Q: The target is streptothricin hydrolase, with this sequence: MTPHSQPVLIVIDLQNDYFPQGKFPLWNTEVVLENIKAAINKANQANIPVIVVQHIADSSKGIAPFFNENTPGADNHAEIVAAAPNAIVVKKAFADSFFATTLEQELQKLGATDLWICGMMTQNCVTHTAISKSAEKYAVSILPDCCTTVSEILHLIALNAVSTRVPLVNSTALL

The starting minibinder has this sequence: SQSEEMIRMMAYQMLSAFEFIKEFKDNNEKNEKIVKAMEKYKEEMEEAMESEDYDELEELFEELDEELRKLA

Backbone model:
């Protein structure tokens, strides 16, 4: 008999500036978008909560290269919004999604035990969230088929590095 | 230009990722090989960043990419 388990799918920074018409388009975004949409659809069917993390650059530091407040570039991608219309949205200004945000409070309300982390960028917000001190109380997995960054090779080396601390589990194996 | 800004940002992400990856340097044999490969290019990428030599940066990216793919 397994103890109580409540996974939560955390989708990090699926925002317009990372897509082809944005300020900082990443590698492989259309494939990863489809994989994340599929994961969200399966999570919805399984009554697994979805949290959408949205990065908004700190305006007190001037204009950032992307994700500036009140710009279309900072908006969550429309297909993610459509796939998870009831998702909790957590806004952040730092790489670690726990730092100075409501993420821990929302996870506690959900009774979360397992965090399935995906999104952008693989070596940055994804890994910093996964290895956060605040994440240590949860069973954390990164979903590599649902992550991307500026290039394939950076994505792969970031995954290889973080795999020594956090399990890598493809979304299709979980959902 | 937008192309040059993209190359600059990619180089910045790679160099900052190198510092992150070093935290795991002795965790397994593959990470050690990856760190060694990145170390070969780090100084030249930093110099090309400082001189804004985007052609050199792009070439260094391609060479590093090829080497890392042999390890992946």
């Amino acid at each position: 008999m397994t103890p109580h388990s409540q996974p939560v799918l955390i989708v990090i920074d699926l925002q317009n500036d990372y897509f082809p018409q944005g300020k900082f388009p990443l590698w492989n975004t259309e494939v990863v978008l489809e994989n994340i949409k599929a994961a969200i659809n399966k999570a919805n069917q399984a009554n697994i909560p979805v949290i959408v993390v949205q990065h908004i650059a700190d305006s007190s530091k001037g204009i950032a290269p992307f994700f500036n407040e009140n710009t279309p570039g900072a908006d969550n991608h429309a297909e993610i919004v459509a796939a998870a219309p009831n998702a909790i949205v957590v806004k952040k200004a730092f790489a670690d999604s726990f730092f100075a945000t409501t993420l821990e409070q929302e996870l506690q309300k959900l009774g979360a035990t397992d965090l399935w982390i995906c999104g952008m960028m693989t070596q940055n917000c994804v890994t910093h969230t996964a290895i956060s001190k605040s994440a240590e109380k949860y069973a954390v997995s990164i979903l590599p088929d649902c992550c991307t960054t500026v290039s394939e090779i950076l994505h792969l080396i970031a995954l290889n590095a973080v795999s020594t601390r956090v399990p890598l589990v493809n979304s299709t194996a979980l959902l | 230009s937008q192309s040059e800004e993209m190359i600059r940002m990619m180089a910045y992400q790679m160099l900052s990722a190198f510092e992150f990856i070093k935290e795991f340097k002795d965790n397994n044999e593959k990470n050690e090989k990856i760190v060694k490969a990145m170390e070969k290019y780090k100084e030249e990428m930093e110099e090309a960043m400082e001189s804004e030599d985007y052609d050199e940066l792009e070439e260094l990216f391609e060479e590093l990419d090829e080497e890392l793919r042999k390890l992946a």

A: All structures and effects on binding described here are computed predictions, not laboratory measurements.

Q: With the starting binder as the parent, what happens on changing its phenylalanine 24 to valine, in helix 1?

A: The design comes out behind in the prediction. The ring rests against the target's Ala161 and Arg165, which valine only grazes, so the smaller side chain probably lacks the reach. The binder keeps Phe24.

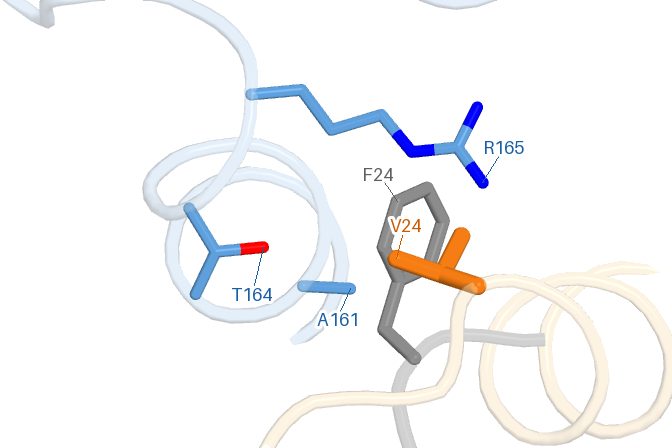
Binder phenylalanine 24 (gray) to valine (orange), with target Ala161, Thr164 and Arg165 in blue. In every panel, a dashed line is a polar contact in that particular model; the text goes by what most predictions agree on, which may be fewer bonds.

Q: What about methionine 14 to alanine, in the same helix?

A: That is computed to be unfavorable, so Met14 stays. Methionine lies against the target's Leu154, while alanine hardly reaches it, and binder Met38 also loses contact with target Ile157. Shortening the side chain likely leaves this hydrophobic patch poorly covered.

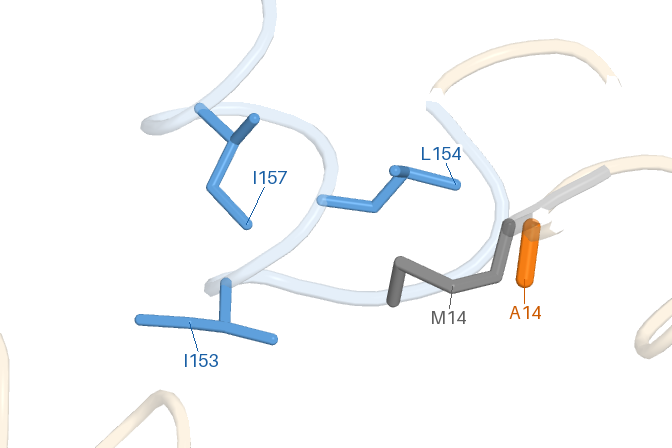
Methionine 14 to alanine, with target Ile153, Leu154 and Ile157.

Q: And alanine 72 to phenylalanine, at the binder's C-terminus?

A: This comes out far ahead in the prediction and becomes the parent. Alanine has no lasting contact with the target, whereas the ring meets its Ile153, Leu156, Ile157 and Asn160. Shielding that largely nonpolar surface from water plausibly explains the gain.

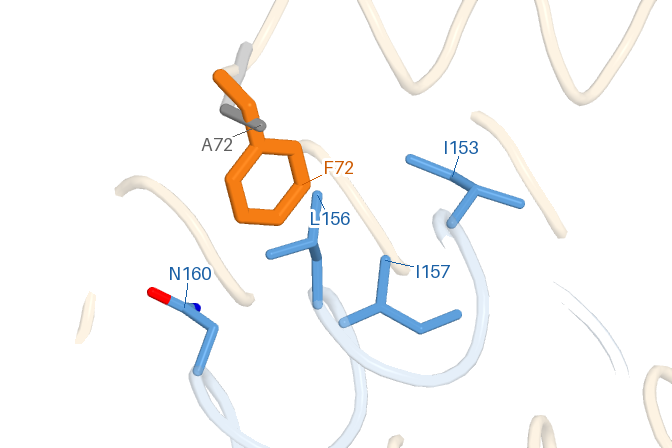
Alanine 72 to phenylalanine, with target Ile153, Leu156, Ile157 and Asn160.

Q: How does phenylalanine 72 to aspartate fare?

A: It is computed to be strongly unfavorable, and Phe72 is retained. Aspartate gives up the ring's contacts and merely brushes target Leu156. Binder Ile34 also loses target Asn160, and binder Met38 loses target Ile157. A short, charged group seems ill suited to such a greasy surface.

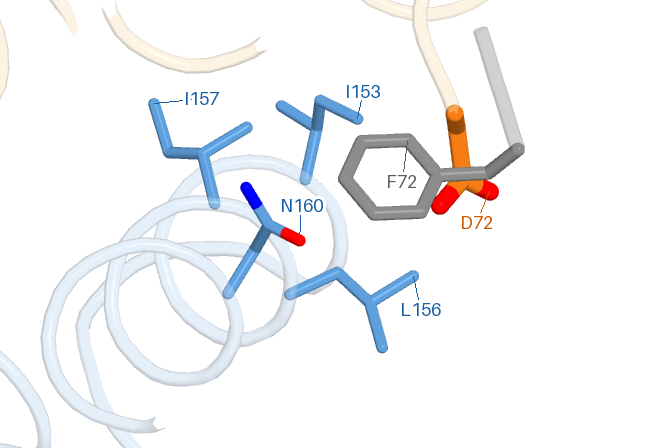
Phenylalanine 72 to aspartate, with target Ile153, Leu156, Ile157 and Asn160.

Q: What does asparagine 28 to tyrosine do, in the loop after helix 1?

A: It puts the design behind in the prediction, so Asn28 remains. Tyrosine keeps the contact with target Thr164 and adds target Asn160, while binder Asn27 now touches Thr164 too. These added contacts do not explain the setback.

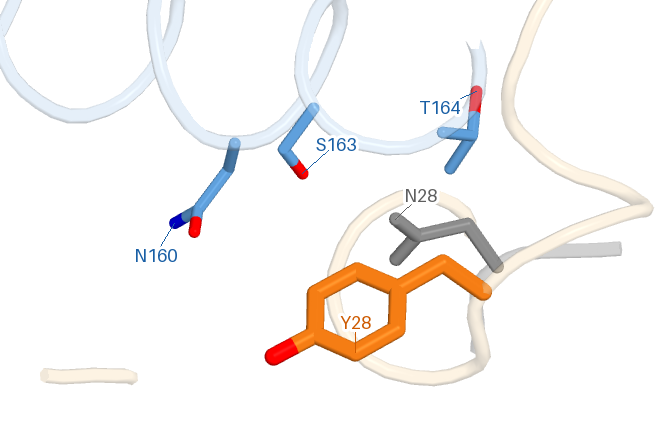
Asparagine 28 to tyrosine, with target Asn160, Ser163 and Thr164.

Q: What about isoleucine 21 to methionine in helix 1, together with isoleucine 34 to glutamate in helix 2?

A: The pair comes out far behind in the prediction and is dropped. Met21 keeps the target's Ile157 and Ala161 and adds its Gln123 and Ala158. Glu34 hydrogen bonds to target Asn160 but gives up isoleucine's packing against Ile157 and Asn160. Binder Asn28 and Lys30 lose their contacts as well. Crowding at 21 or a charge beside the hydrophobic patch could be responsible, but the two cannot be separated.

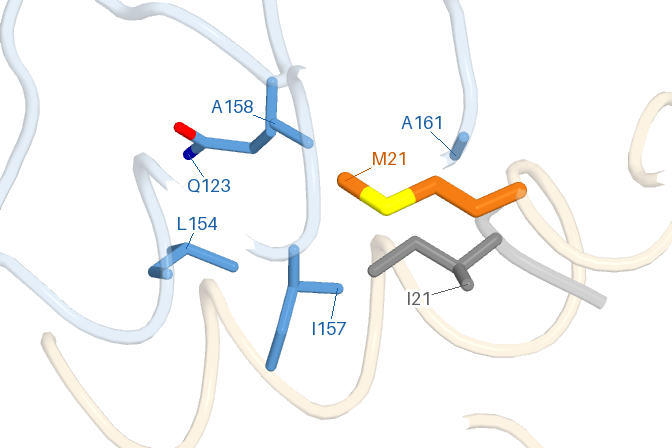
Isoleucine 21 to methionine, with target Gln123, Ile157, Ala158 and Ala161.

Q: And isoleucine 34 to asparagine, on its own?

A: The prediction is about level, and the parent keeps Ile34. Asparagine still touches target Ile157 but loses Asn160, whose backbone gains a hydrogen bond from binder Asn28. Position 34 apparently tolerates a neutral polar side chain.

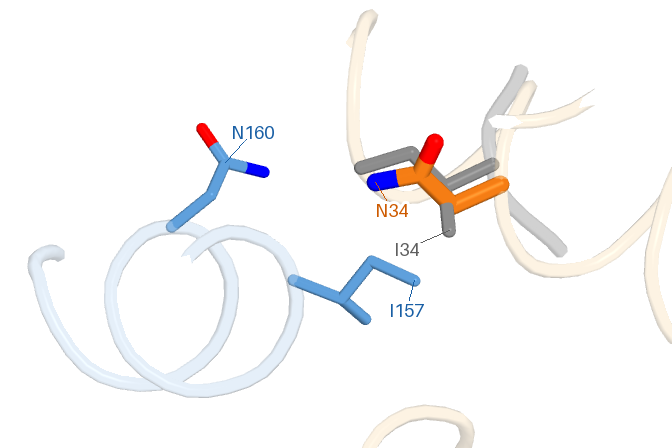
Isoleucine 34 to asparagine, with target Ile157 and Asn160.

Q: How about alanine 17 to phenylalanine in helix 1, with leucine 68 to lysine in helix 3?

A: Together they are computed to be unfavorable, and neither is kept. Ala17 touches only target Gln123, while the ring also reaches Leu154, Ile157, Ala158 and Ala161. Lys68 keeps target Ile153 but trades Ile157 for Leu156 and a salt bridge to Glu152. Binder Arg69 loses its own bridge to Glu152, and binder Phe20 and Phe72 lose target Thr127 and Asn160, respectively. The new contacts may come at the expense of better ones, though neither change can be singled out.

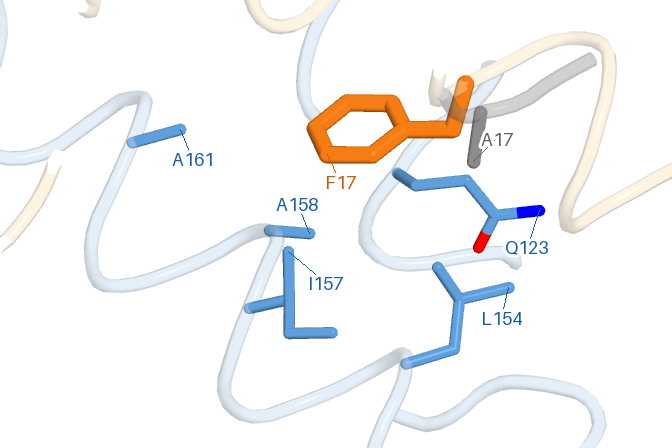
Alanine 17 to phenylalanine, with target Gln123, Leu154, Ile157, Ala158 and Ala161.

Q: What follows from phenylalanine 20 to leucine in helix 1, plus asparagine 31 to aspartate in helix 2?

A: In the prediction this design falls far behind, so the parent stands. Leu20 keeps target Thr127 but exchanges Ile131 for His128. Asp31 swaps contact with target Ala161 for a hydrogen bond to Asn160. Binder Lys30 and Ile34 both lose that asparagine, and binder Asn28 loses target Thr164. These losses may outweigh the new bond, with either change potentially to blame.

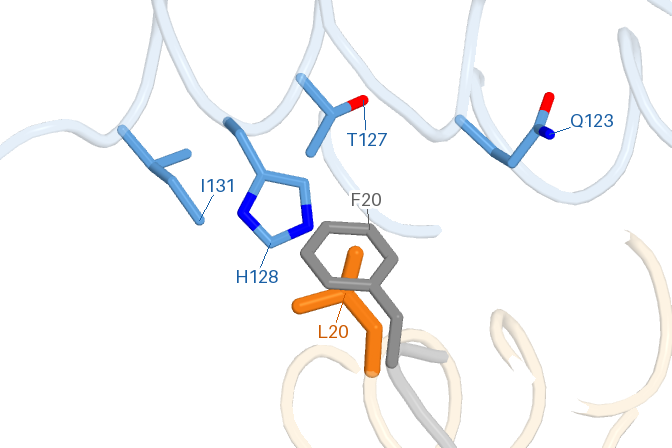
Phenylalanine 20 to leucine, with target Thr127, His128 and Ile131.

Q: What about glutamine 13 to glutamate and asparagine 27 to aspartate, both in helix 1?

A: They are computed to be favorable, and both enter the parent. Like glutamine, Glu13 touches the target's Phe24, Met121 and Val150 and hydrogen bonds to its Gln123. Asn27 has no stable partner, but Asp27 forms a salt bridge with target Arg165 and a hydrogen bond to target Thr164, which binder Asn28 no longer touches. The charge pairing is a plausible cause, although neither change appears alone.

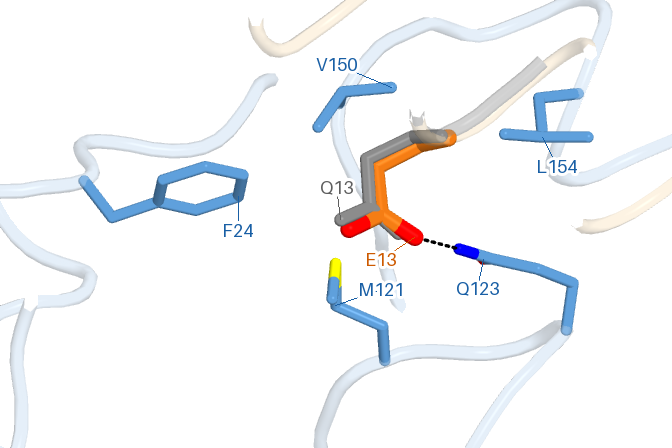
Glutamine 13 to glutamate, with target Phe24, Met121, Gln123 and Val150.

Q: And glutamine 2 to arginine in helix 1, with lysine 30 to isoleucine in helix 2?

A: The computed result is essentially unchanged, and neither is carried forward. Arg2 hydrogen bonds to the backbone of target Pro20, where glutamine has no regular contact, while Ile30 largely gives up lysine's contact with target Asn160. The effects may cancel, or both may be small.

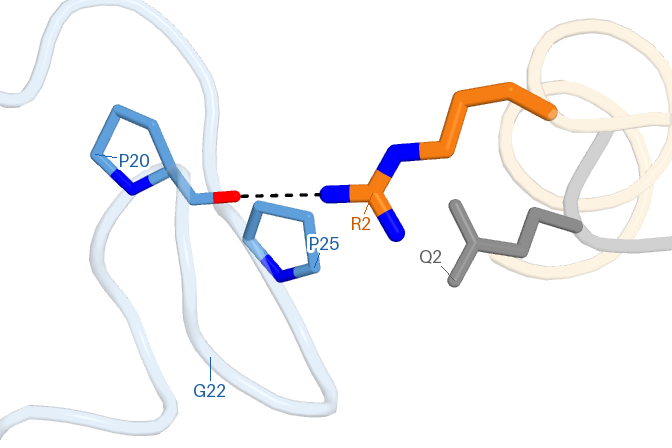
Glutamine 2 to arginine, with target Pro20, Gly22 and Pro25.

Q: What does alanine 17 to leucine do by itself?

A: It comes out behind in the prediction, leaving Ala17 in place. Leucine reaches beyond target Gln123 to Leu154, Ile157 and Ala158, and binder Met6 gains target Phe24. However, binder Met10, Phe24 and Ile34 lose target Val150, Val162 and Asn160, respectively. Bulk here may disturb how the helices sit on the target, which would also fit the design containing Phe17.

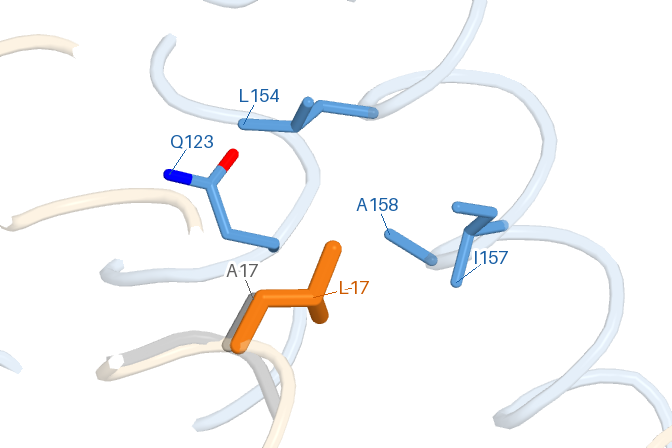
Alanine 17 to leucine, with target Gln123, Leu154, Ile157 and Ala158.

Q: How about methionine 10 to glutamine in helix 1, with phenylalanine 61 to tyrosine in helix 3?

A: This design comes out ahead in the prediction and is the new parent. Gln10 preserves methionine's contact with target Val150, hydrogen bonds to its backbone and touches Ser151. Phe61 only skims target Ser151, whereas Tyr61, with its added hydroxyl, hydrogen bonds to it. Both seem to supply polar partners for this target loop, so the credit goes to the pair.

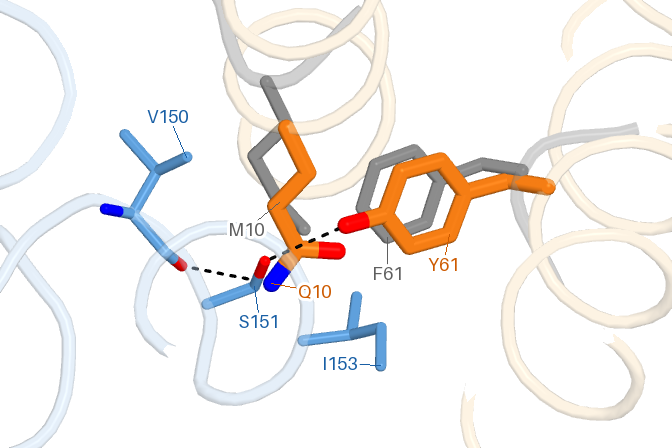
Methionine 10 to glutamine and phenylalanine 61 to tyrosine, with target Val150, Ser151 and Ile153.

Q: What about glutamate 23 to leucine in helix 1, combined with lysine 30 to isoleucine?

A: The prediction is roughly a tie, so the parent is unchanged. Position 23 hydrogen bonds to target Arg165 through its backbone, which leucine can do too. Ile30 again loosens the contact with target Asn160, suggesting that lysine's contribution is modest.

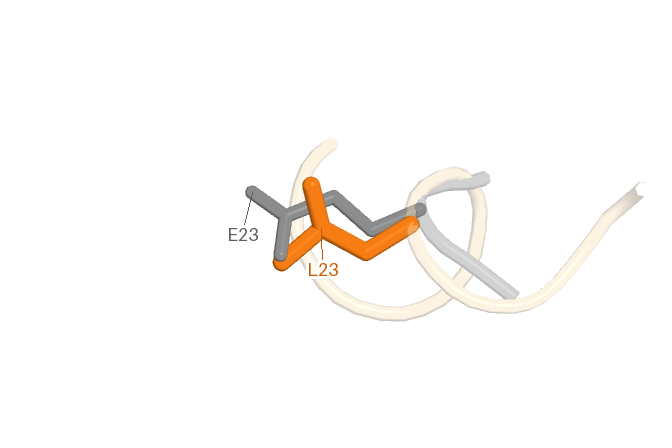
Glutamate 23 to leucine, with no target residue near enough to be drawn.

Q: And phenylalanine 20 to histidine?

A: That is computed to be about neutral, and Phe20 stays. Histidine holds the target's Thr127 and His128 but loses Ile131, while binder Ile21 shifts from target Ala158 to Ile157. A more polar ring seems acceptable on this partly polar surface.

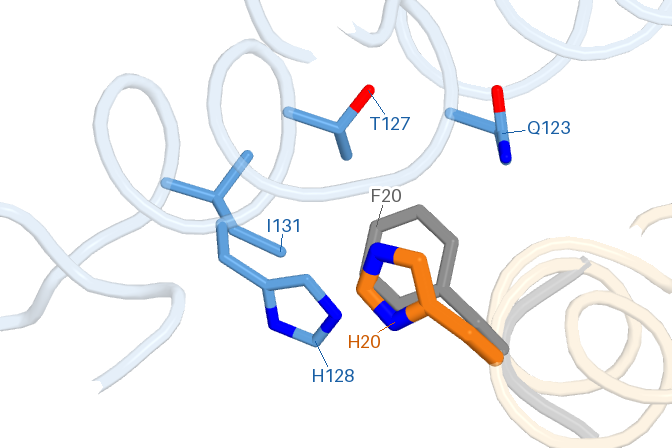
Phenylalanine 20 to histidine, with target Thr127, His128 and Ile131.

Q: How does asparagine 31 to tryptophan fare?

A: The change is computed to be unfavorable and is discarded. Tryptophan leans on target Ala161 in place of asparagine's hydrogen bond to Asn160. Binder Phe24 gains target Ile131, but binder Ile21 loses target Ala158, and the hydrogen bonds from binder Glu23 and Asp27 to target Arg165 and Thr164 disappear. The large ring probably disrupts this polar network.

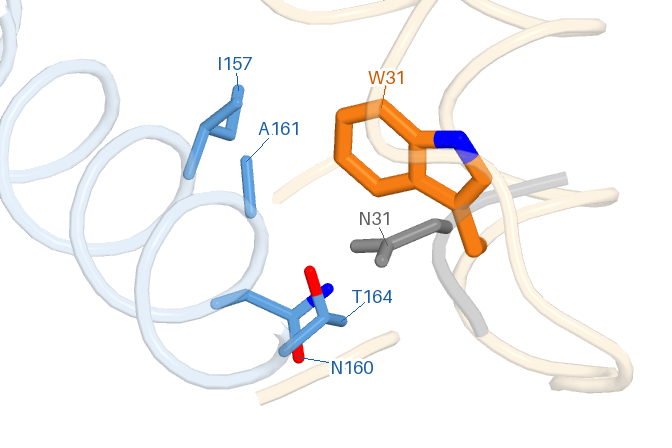
Asparagine 31 to tryptophan, with target Asn160, Ala161 and Thr164.

Q: Which design is best overall?

A: It is the parent carrying Gln10, Glu13, Asp27, Tyr61 and Phe72, which comes out far ahead of the start in the prediction and has a confidently modelled interface. Its sequence is: SQSEEMIRMQAYEMLSAFEFIKEFKDDNEKNEKIVKAMEKYKEEMEEAMESEDYDELEELYEELDEELRKLF

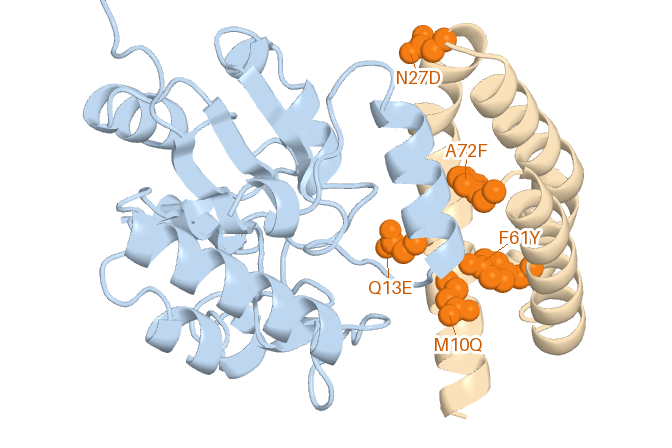
The final complex, with the target in pale blue, the binder in pale orange and side chains that differ from the start as orange spheres.

Q: What does this target want from a binder?

A: The predictions favor hydrophobic cover for the target helix bearing Ile153, Leu154, Leu156 and Ile157. On the binder, the clearest gain comes from an aromatic ring at 72, alongside a long nonpolar side chain at 14 and contacts from Ile21, Ile34, Met38 and Leu68. Binder position 24 favors a ring large enough to reach target Ala161 and Arg165.

Around that core, the predictions favor matched polar partners, though the evidence comes from paired changes. Binder Gln10 and Tyr61 bond to the target's Val150 backbone and Ser151, binder Glu13 to target Gln123, and binder Asp27 to target Thr164 and Arg165. There is some freedom too, since the binder tolerates histidine at 20 and asparagine at 34.

They disfavor aspartate at 72, small side chains at 14 and 24, and bulky ones at 17, 28 and 31, as well as the combinations of Met21 with Glu34 and Leu20 with Asp31. A side chain that touches more of the target does not always improve predicted binding, especially when its neighbors lose their own contacts.